An exposed phenylalanine, set on a loop just after a glycine, is the most distinctive feature of this site. It belongs to an Lrp/AsnC family transcriptional regulator from an Armatimonadota bacterium, possibly a single domain of it. Proteins of this family are bacterial DNA-binding regulators, many of which respond to amino acids.

Target sequence: MAKHARSSAVSLPLDQLDLALVAQLQQAGRTPLTELAARLGVSHGTVRNRLERLLSARVLRVVATVDPAKVGFPAQVLIGIHGDLHRMAAIEKQLAEFEEVTFVSTLTGRLDFVIGAVFVSDAALRDFLVNKLSTVKGIRGTETFHVLNLGKRLWQWEIPVQSHHPARELRRGRRSHRRRSPP

The phenylalanine is F73. Near it lie the hydrophobic V71, V118 and V120, and an acidic stretch containing E97, E99 and E100. Further along, L78, F103, V147 and L150 form a greasy patch, with the basic R153 close by.

The binder is a nanobody, a single antibody domain that usually grips its target through three loops, CDR1 to CDR3. Residues are numbered sequentially along each chain.

Starting binder sequence: QVQLVESGGGLAQAGGSLRLSCAASGRTSGTYLMAWFRQPPGKEREFVAAGHRRLGGAYYADSVKGRFTISRDNAKNTVYLQMNSLKPEDTAVYYCAALGFNPITFLFEVEYWGQGTQVTVSS

Predicted starting complex, target first:
């Protein structure tokens, strides 16, 4: 069952500084480390070390993104697929091998797969359907949906961070010589 | 894992030409296109050109259209950027990138960056 390659799972719970870092970078992924350190009331080295751990554990990803339409893929489609149950693994593998296919999802319910694909033109889409998708044995039917608009594109949710940040705690502590590093 | 290694950077005079190469090693099933980005001094990294491995076609930033040409050699698994009619404004570190698609955001994401190669264009 779990024989496929896996990134290492995060085995330790995230602490409040970790959660605050994630929340800050979700809002502004290019925030400099010095600004993050100032906002969170910790040293630059602390932020760097925590960020490195979050990235290496794959809790956090910071990636550059490109709009497909601006790089020559104006046609984005979803393709619903019905397949023979006994061929599901083989179909999934073949679908994933097409360079036109952006993702493959295996589903329960009315459809067995939904795949995403991008094309430079409708003619390229037609060629894919007729000459490539048609060769996958076990597919019983397909339905193609053009994506007209993505009404919500951002992937953000609230991070469960305590009501006061380390920066607020540090400001309260400044009056008692807390500007010096904690002993 | 995929490694991307750029080469061919250097010093050129305005009006001159350079040809950048990006050799890709390793395998990735999620990469849709190879692209070139650049980071001019003191500025953010910006898109330059993208080319598809199988679908054909090439796309360019407006600032380089007609001067730069992206191409590939499938036997060497290498992508090229031919830069003609160079301008001082083309001075930057040039990065090769391998892009994959995020089905949640419907955006391409850079999955792998090369180390970069310096291009300097003097007037």
């Amino acid at each position: 069952m779990a024989k496929h390659a896996r990134s290492s799972a995060v085995s330790l719970p995230l602490d409040q500084l970790d959660l605050a870092l994630v929340a800050q970078l979700q809002q502004a992924g290019r925030t400099p480390l010095t600004e993050l350190a100032a906002r969170l009331g910790v040293s630059h080295g602390t932020v760097r070390n925590r960020l490195e751990r979050l990235l290496s554990a794959r809790v956090l990803r910071v990636v550059a993104t490109v709009d497909p339409a601006k790089v020559g893929f104006p046609a984005q489609v979803l393709i619903g697929i019905h397949g023979d149950l006994h061929r599901m693994a083989a179909i999934e593998k073949q679908l994933a091998e097409f360079e036109e296919v952006t993702f493959v999802s295996t589903l329960t319910g009315r459809l067995d797969f939904v795949i995403g694909a991008v094309f430079v033109s409708d003619a390229a889409l037609r060629d894919f359907l007729v000459n490539k998708l048609s060769t996958v044995k076990g597919i019983r039917g397909t339905e193609t949906f053009h994506v007209l608009n993505l009404g919500k594109r951002l992937w953000q949710w609230e991070i469960p961070v305590q009501s006061h940040h380390p920066a607020r705690e540090l400001r309260r502590g400044r009056r008692s010589h807390r500007r010096r590093s904690p002993p | 894992q995929v490694q991307l290694v750029e080469s061919g950077g250097g010093l050129a005079q305005a009006g001159g030409s350079l040809r950048l190469s990006c050799a890709a090693s390793g395998r990735t099933s999620g990469t849709y296109l190879m692209a070139w980005f650049r980071q001019p001094p003191g500025k953010e990294r910006e898109f330059v050109a993208a080319g598809h491995r199988r679908l054909g076609g090439a796309y360019y930033a407006d600032s380089v259209k007609g001067r730069f040409t992206i191409s590939r050699d499938n036997a060497k698994n290498t992508v090229y950027l031919q830069m003609n009619s160079l301008k001082p404004e083309d001075t930057a570190v040039y990065y090769c990138a391998a892009l994959g698609f995020n089905p949640i955001t419907f955006l391409f994401e850079v999955e792998y960056w090369g180390q970069g190669t310096q291009v300097t264009v003097s007037s």

The structures and the direction of every binding change were predicted computationally, and no measurement has confirmed them. The starting binder could not be placed on the target with any confidence, so its own contacts are unknown.

The first mutant carried one CDR2 replacement, L55E. It ranked better than the start and became the incumbent. In the new model, binder E55 sat against target F73 and V120. Those are hydrophobic neighbours for an acid, so the contacts do not explain the gain.

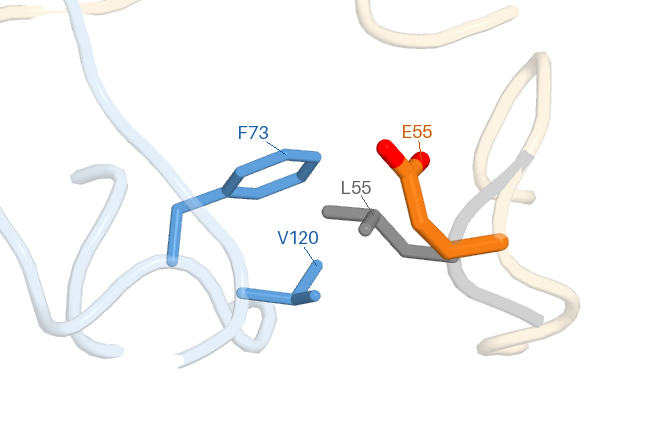
Binder L55E with target F73 and V120; the old side chain is gray, the new one orange and the target's residues blue. Dashes in these pictures mark polar contacts in a single prediction; a bond that most other predictions lack is treated as absent in the text.

The next mutant paired L33S in CDR1 with R54V in CDR2. It ranked far worse, and the incumbent stayed. Binder L33 had rested on target V71, while R54 had formed a salt bridge with E99; the mutant had no reliable placement. Valine has no charge to offer E99, which probably contributed, though the pair cannot be separated.

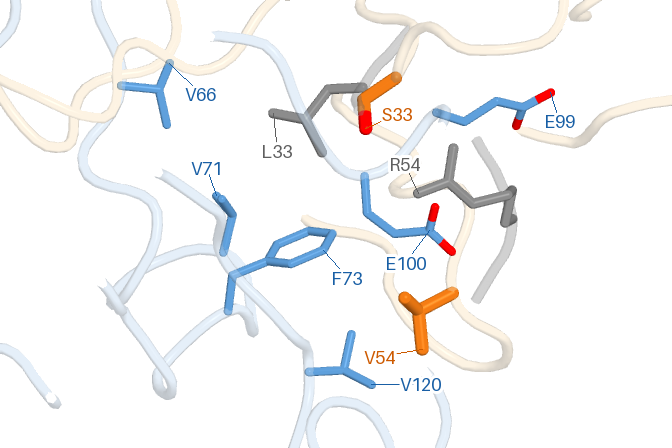
Binder L33S and R54V, with target V71, E99 and E100 among the residues drawn.

L107F, in CDR3, was then tried alone, and it left the ranking about level, so the incumbent was kept. Binder L107 had touched target T65, D67 and R153. F107 kept all three and added V66, and the larger ring brought no predicted advantage.

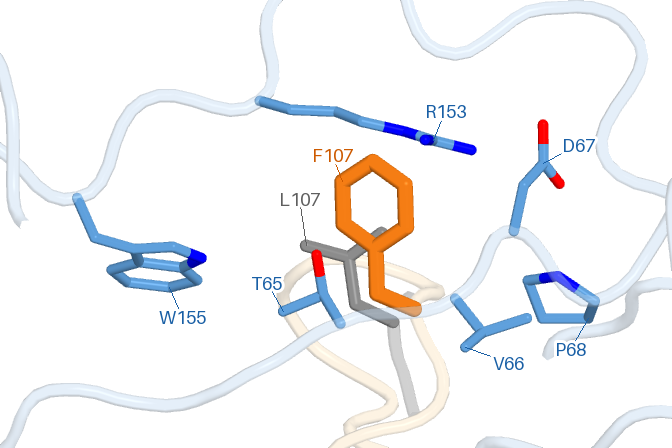
Binder L107F beside target T65, V66, D67 and R153.

Two neighbouring CDR2 replacements followed, H52F and R53K. Together they were computed to be unfavorable, and neither was carried forward. In the incumbent, binder H52 hydrogen-bonded to the backbone of target V71 and lay against G72 and F73, while R53 made a salt bridge with E99. The mutant's placement was unreliable. A phenylalanine side chain cannot make that hydrogen bond, a likely part of the loss; lysine at least keeps the positive charge.

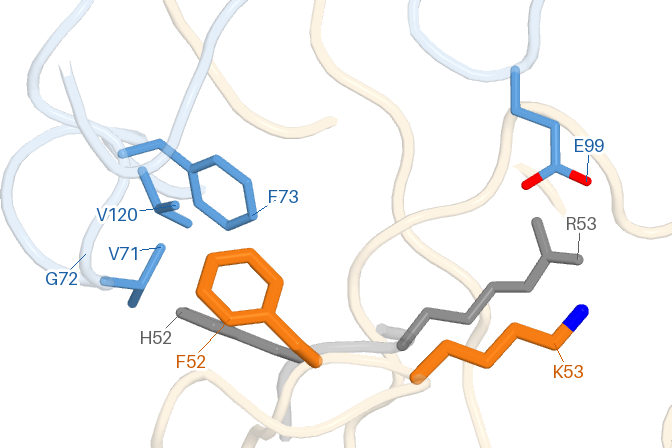
Binder H52F and R53K near target V71, G72, F73 and E99.

The mutant with R54Y and E55I, both in CDR2, was predicted to diminish binding by a large margin, and the incumbent stood. It gave up the arginine that paired with target E99 and the glutamate beside F73 and V120, and its pose could not be trusted. Losing the positive charge near E99 is a plausible cause, but E55I may share the blame.

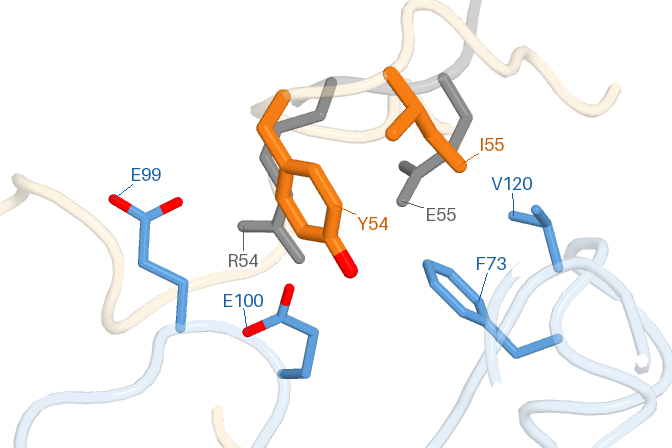
Binder R54Y and E55I with target F73, E99, E100 and V120.

Next came S29K in CDR1 with F106W in CDR3. The modelled interface improved, and this mutant became the incumbent. Binder S29 had made only marginal contact with the acidic stretch; K29 lay along target E97 and E99 and hydrogen-bonded to the backbone of E97. W106 stayed among Q76, L78 and L150, exchanging V147 for F103. A positive charge beside acids and a large aromatic ring in a greasy patch both make sense, but the gain belongs to the pair.

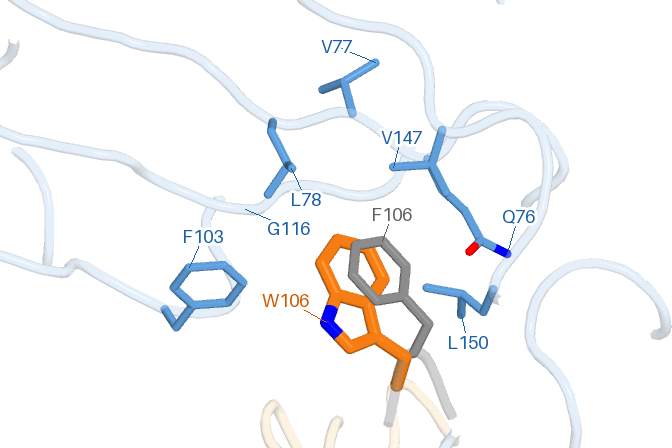
Binder F106W among target Q76, L78, F103, V147 and L150.

P103L, a single CDR3 replacement, ranked worse, so P103 remained. Binder P103 had touched target F103, and L103 touched the same residue. The listed contacts therefore do not account for the drop.

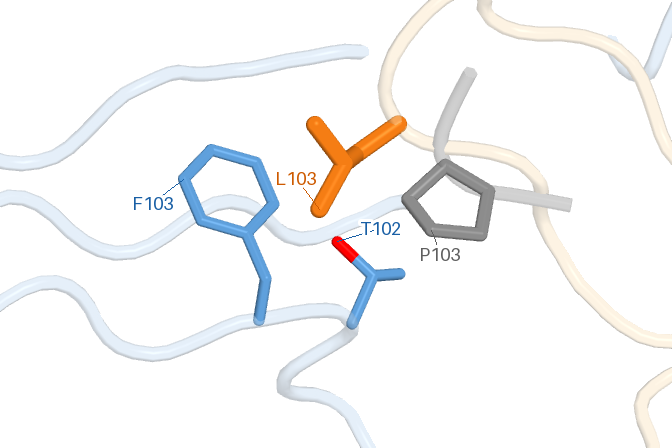
Binder P103L facing target T102 and F103.

The mutant with Y32F in CDR1 and L107R in CDR3 was expected to hurt binding, and the incumbent held its place. F32 stayed against target F73 and V118 but lost the hydrogen bond that Y32 had made to the backbone of E99. R107 gained a hydrogen bond to T65, yet came close to R153, which carries the same charge. Either change could have contributed, as could the loss of contact between binder L33 and target V71.

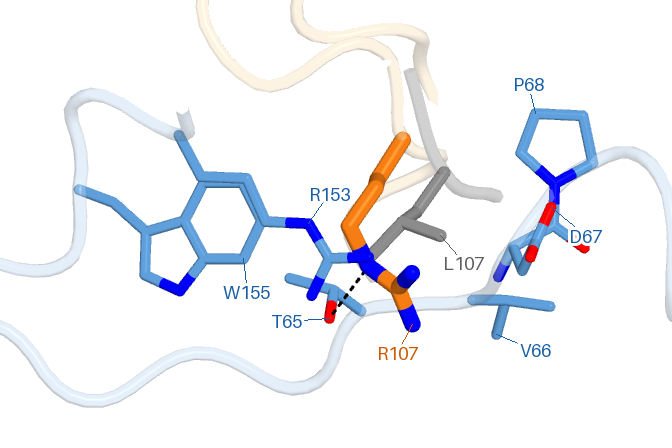
Binder L107R near target T65, V66, D67 and R153.

A triple mutant combined Y32N, E55L and W106F. It ranked far worse, and nothing was carried forward. The incumbent's Y32 had rested on target F73 and V118, E55 on F73 and V120, and W106 on Q76, L78, F103 and L150; in the mutant none of these contacts could be placed reliably. Asparagine is small and polar where an aromatic ring had met hydrophobic residues, a probable handicap, though three changes were made at once.

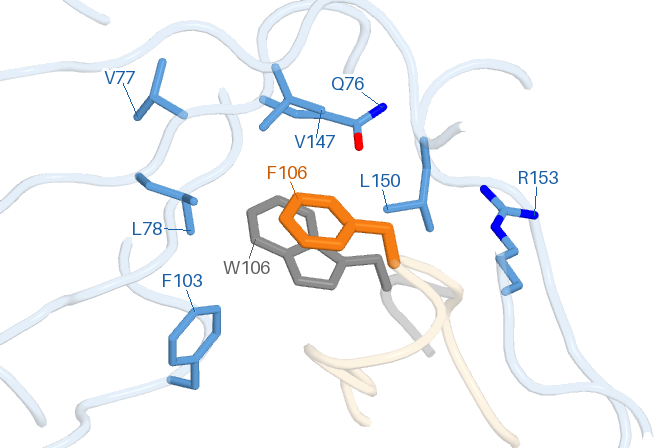
Binder W106F with target Q76, L78, F103 and L150.

Another triple mutant joined T31I in CDR1 to I104G and L107R in CDR3. This one was predicted to boost binding and became the incumbent. Binder positions 31 and 104 had no steady contact with the target before or after. R107 hydrogen-bonded to target T65 and kept its contact with V66, again near the like-charged R153. W106 also gained a hydrogen bond to Q76, while R54 lost its salt bridge with E99. The contacts do not show which replacement helped.

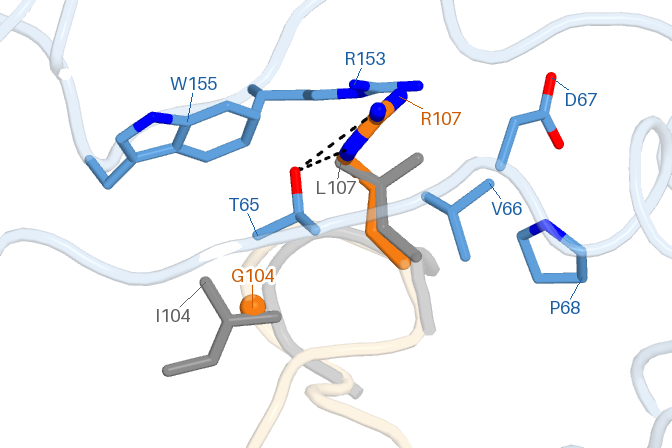
Binder I104G and L107R, with target T65, V66, D67 and R153 among the residues drawn.

Y32F returned, this time with L99M in CDR3. The mutant ranked better and replaced the incumbent. F32 gave up the hydrogen bond to the backbone of target E99 but kept its contacts with F73, T102 and V118. M99 only grazed A64, T65 and V66, and K29 exchanged its backbone hydrogen bond at E97 for a salt bridge with that residue. It seems the aromatic contact at position 32 can do without the hydroxyl, although L99M may have supplied the benefit.

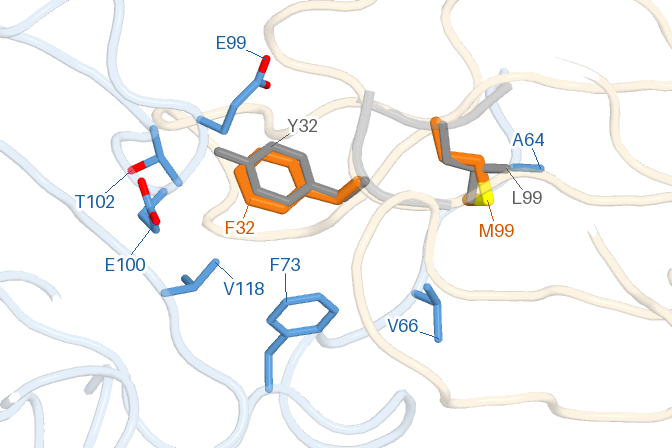
Binder Y32F and L99M, with target V66, F73, T102 and V118 among the residues drawn.

R107S, tested alone in CDR3, made almost no difference to the ranking, and R107 was retained. The serine gave up the contacts with target T65 and V66 but formed a hydrogen bond to R153. Removing the arginine also removed a like-charge neighbour, which may have offset what was lost.

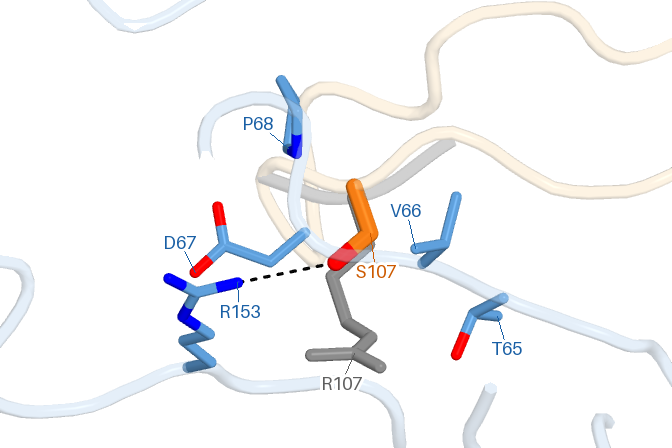
Binder R107S near target T65, V66 and R153.

H52Q in CDR2 and T105S in CDR3 were introduced together, and the mutant came out about even with the incumbent, which stayed. Q52 hydrogen-bonded to the backbone of target V71, as H52 had, and also to that of G72, while still touching F73. S105 formed a hydrogen bond to R153 through its own backbone. Glutamine's polar side chain probably stands in for histidine here.

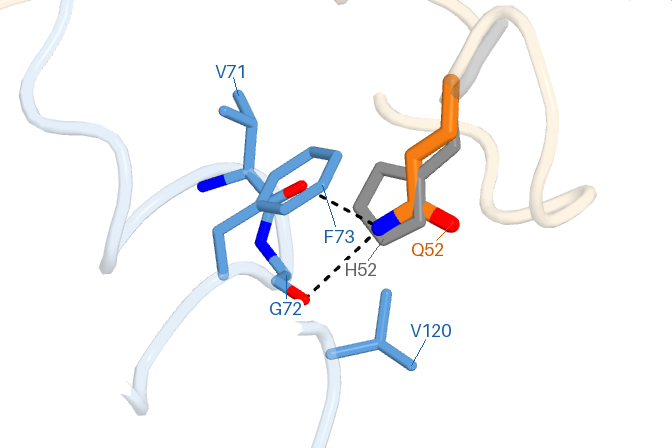
Binder H52Q with target V71, G72 and F73.

With E55L and W106F combined, the modelled interface deteriorated badly, and both were rejected. L55 still touched target F73 but now also lay against the acidic E99 and E100. F106 kept L78 and L150 but lost its contacts with F103 and V147 and the hydrogen bond to Q76. The smaller ring of phenylalanine, which has no hydrogen-bonding group, plausibly fills this patch less well, but E55L came with it.

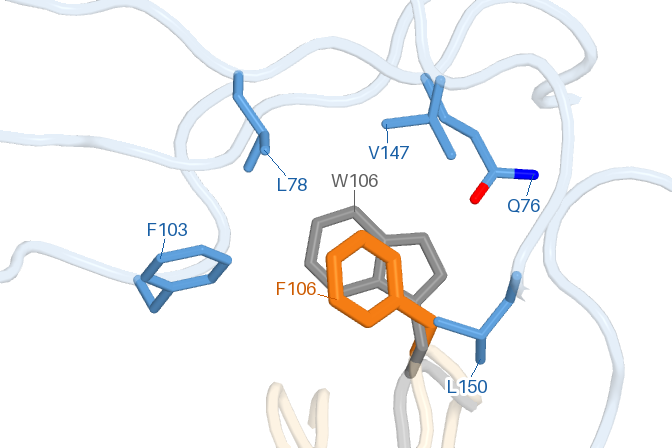
Binder W106F beside target Q76, L78, F103, V147 and L150.

Y59F in CDR2 was then joined by T105V and F108Y in CDR3. The trio ranked far worse, leaving the incumbent in place. Binder Y59 had hydrogen-bonded to the backbone of target V71 and G72, and F108 had paired backbone to backbone with V66 while resting on P68, V71 and F73. The mutant had no dependable pose. F59 lacks the hydroxyl needed for Y59's hydrogen bonds, a likely weakness, but the three effects cannot be told apart.

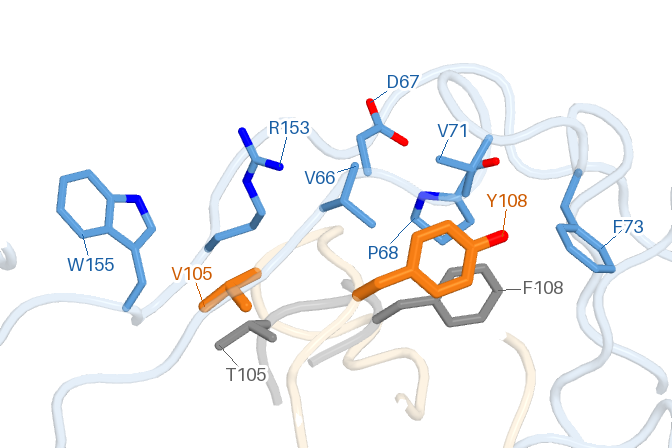
Binder T105V and F108Y, with target V66, P68, V71 and F73 among the residues drawn.

T28N, a lone CDR1 replacement, was predicted to be neutral, and the incumbent was kept. Neither T28 nor N28 had a steady contact with the target, which fits the lack of effect.

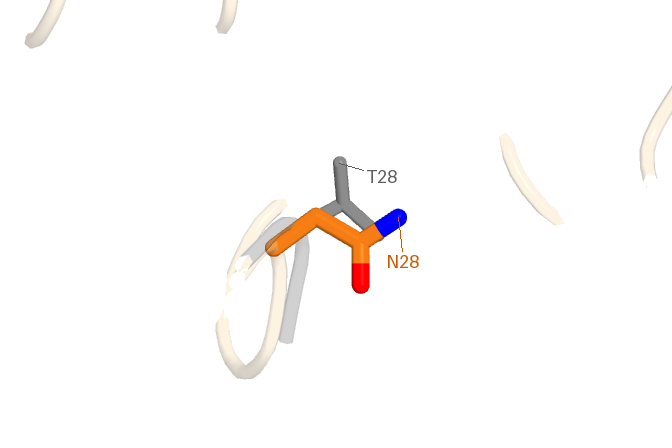
Binder T28N, with no target residue close enough to be drawn.

That left the Y32F and L99M mutant as the overall best. It also carries L55E, S29K, F106W, T31I, I104G and L107R.

Final binder sequence: QVQLVESGGGLAQAGGSLRLSCAASGRTKGIFLMAWFRQPPGKEREFVAAGHRREGGAYYADSVKGRFTISRDNAKNTVYLQMNSLKPEDTAVYYCAAMGFNPGTWRFEVEYWGQGTQVTVSS

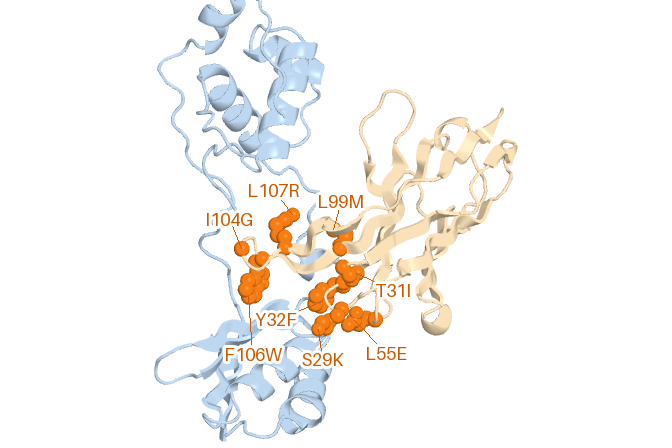
The whole final complex, with the target in pale blue, the binder in pale orange and the side chains that differ from the start as orange spheres.

The final design ranked far better than the start, and its predicted interface is moderately confident. Around target F73, the predictions favor an aromatic residue at binder position 32, with or without a hydroxyl, and a polar side chain at 52 that can hydrogen-bond to the backbone of V71; histidine and glutamine both served. They also favor keeping Y59, L33 and F108, though each was changed only in company. Glutamate at 55 is favored over leucine, for reasons the contacts leave open.

Facing the acidic stretch, the predictions favor positive charge: arginine at 53 and 54, lysine at 29. Uncharged replacements at 54 accompanied large predicted losses, always alongside another change. In the greasy patch around L78, F103 and L150, tryptophan at 106 looks preferable to phenylalanine, though it was never tested alone, and proline at 103 is favored over leucine. Position 107 is forgiving: phenylalanine for leucine, and later serine for arginine, changed little. What the predictions advise against is removing positive charge opposite the glutamates, or giving up the aromatic and hydrogen-bonding contacts around F73.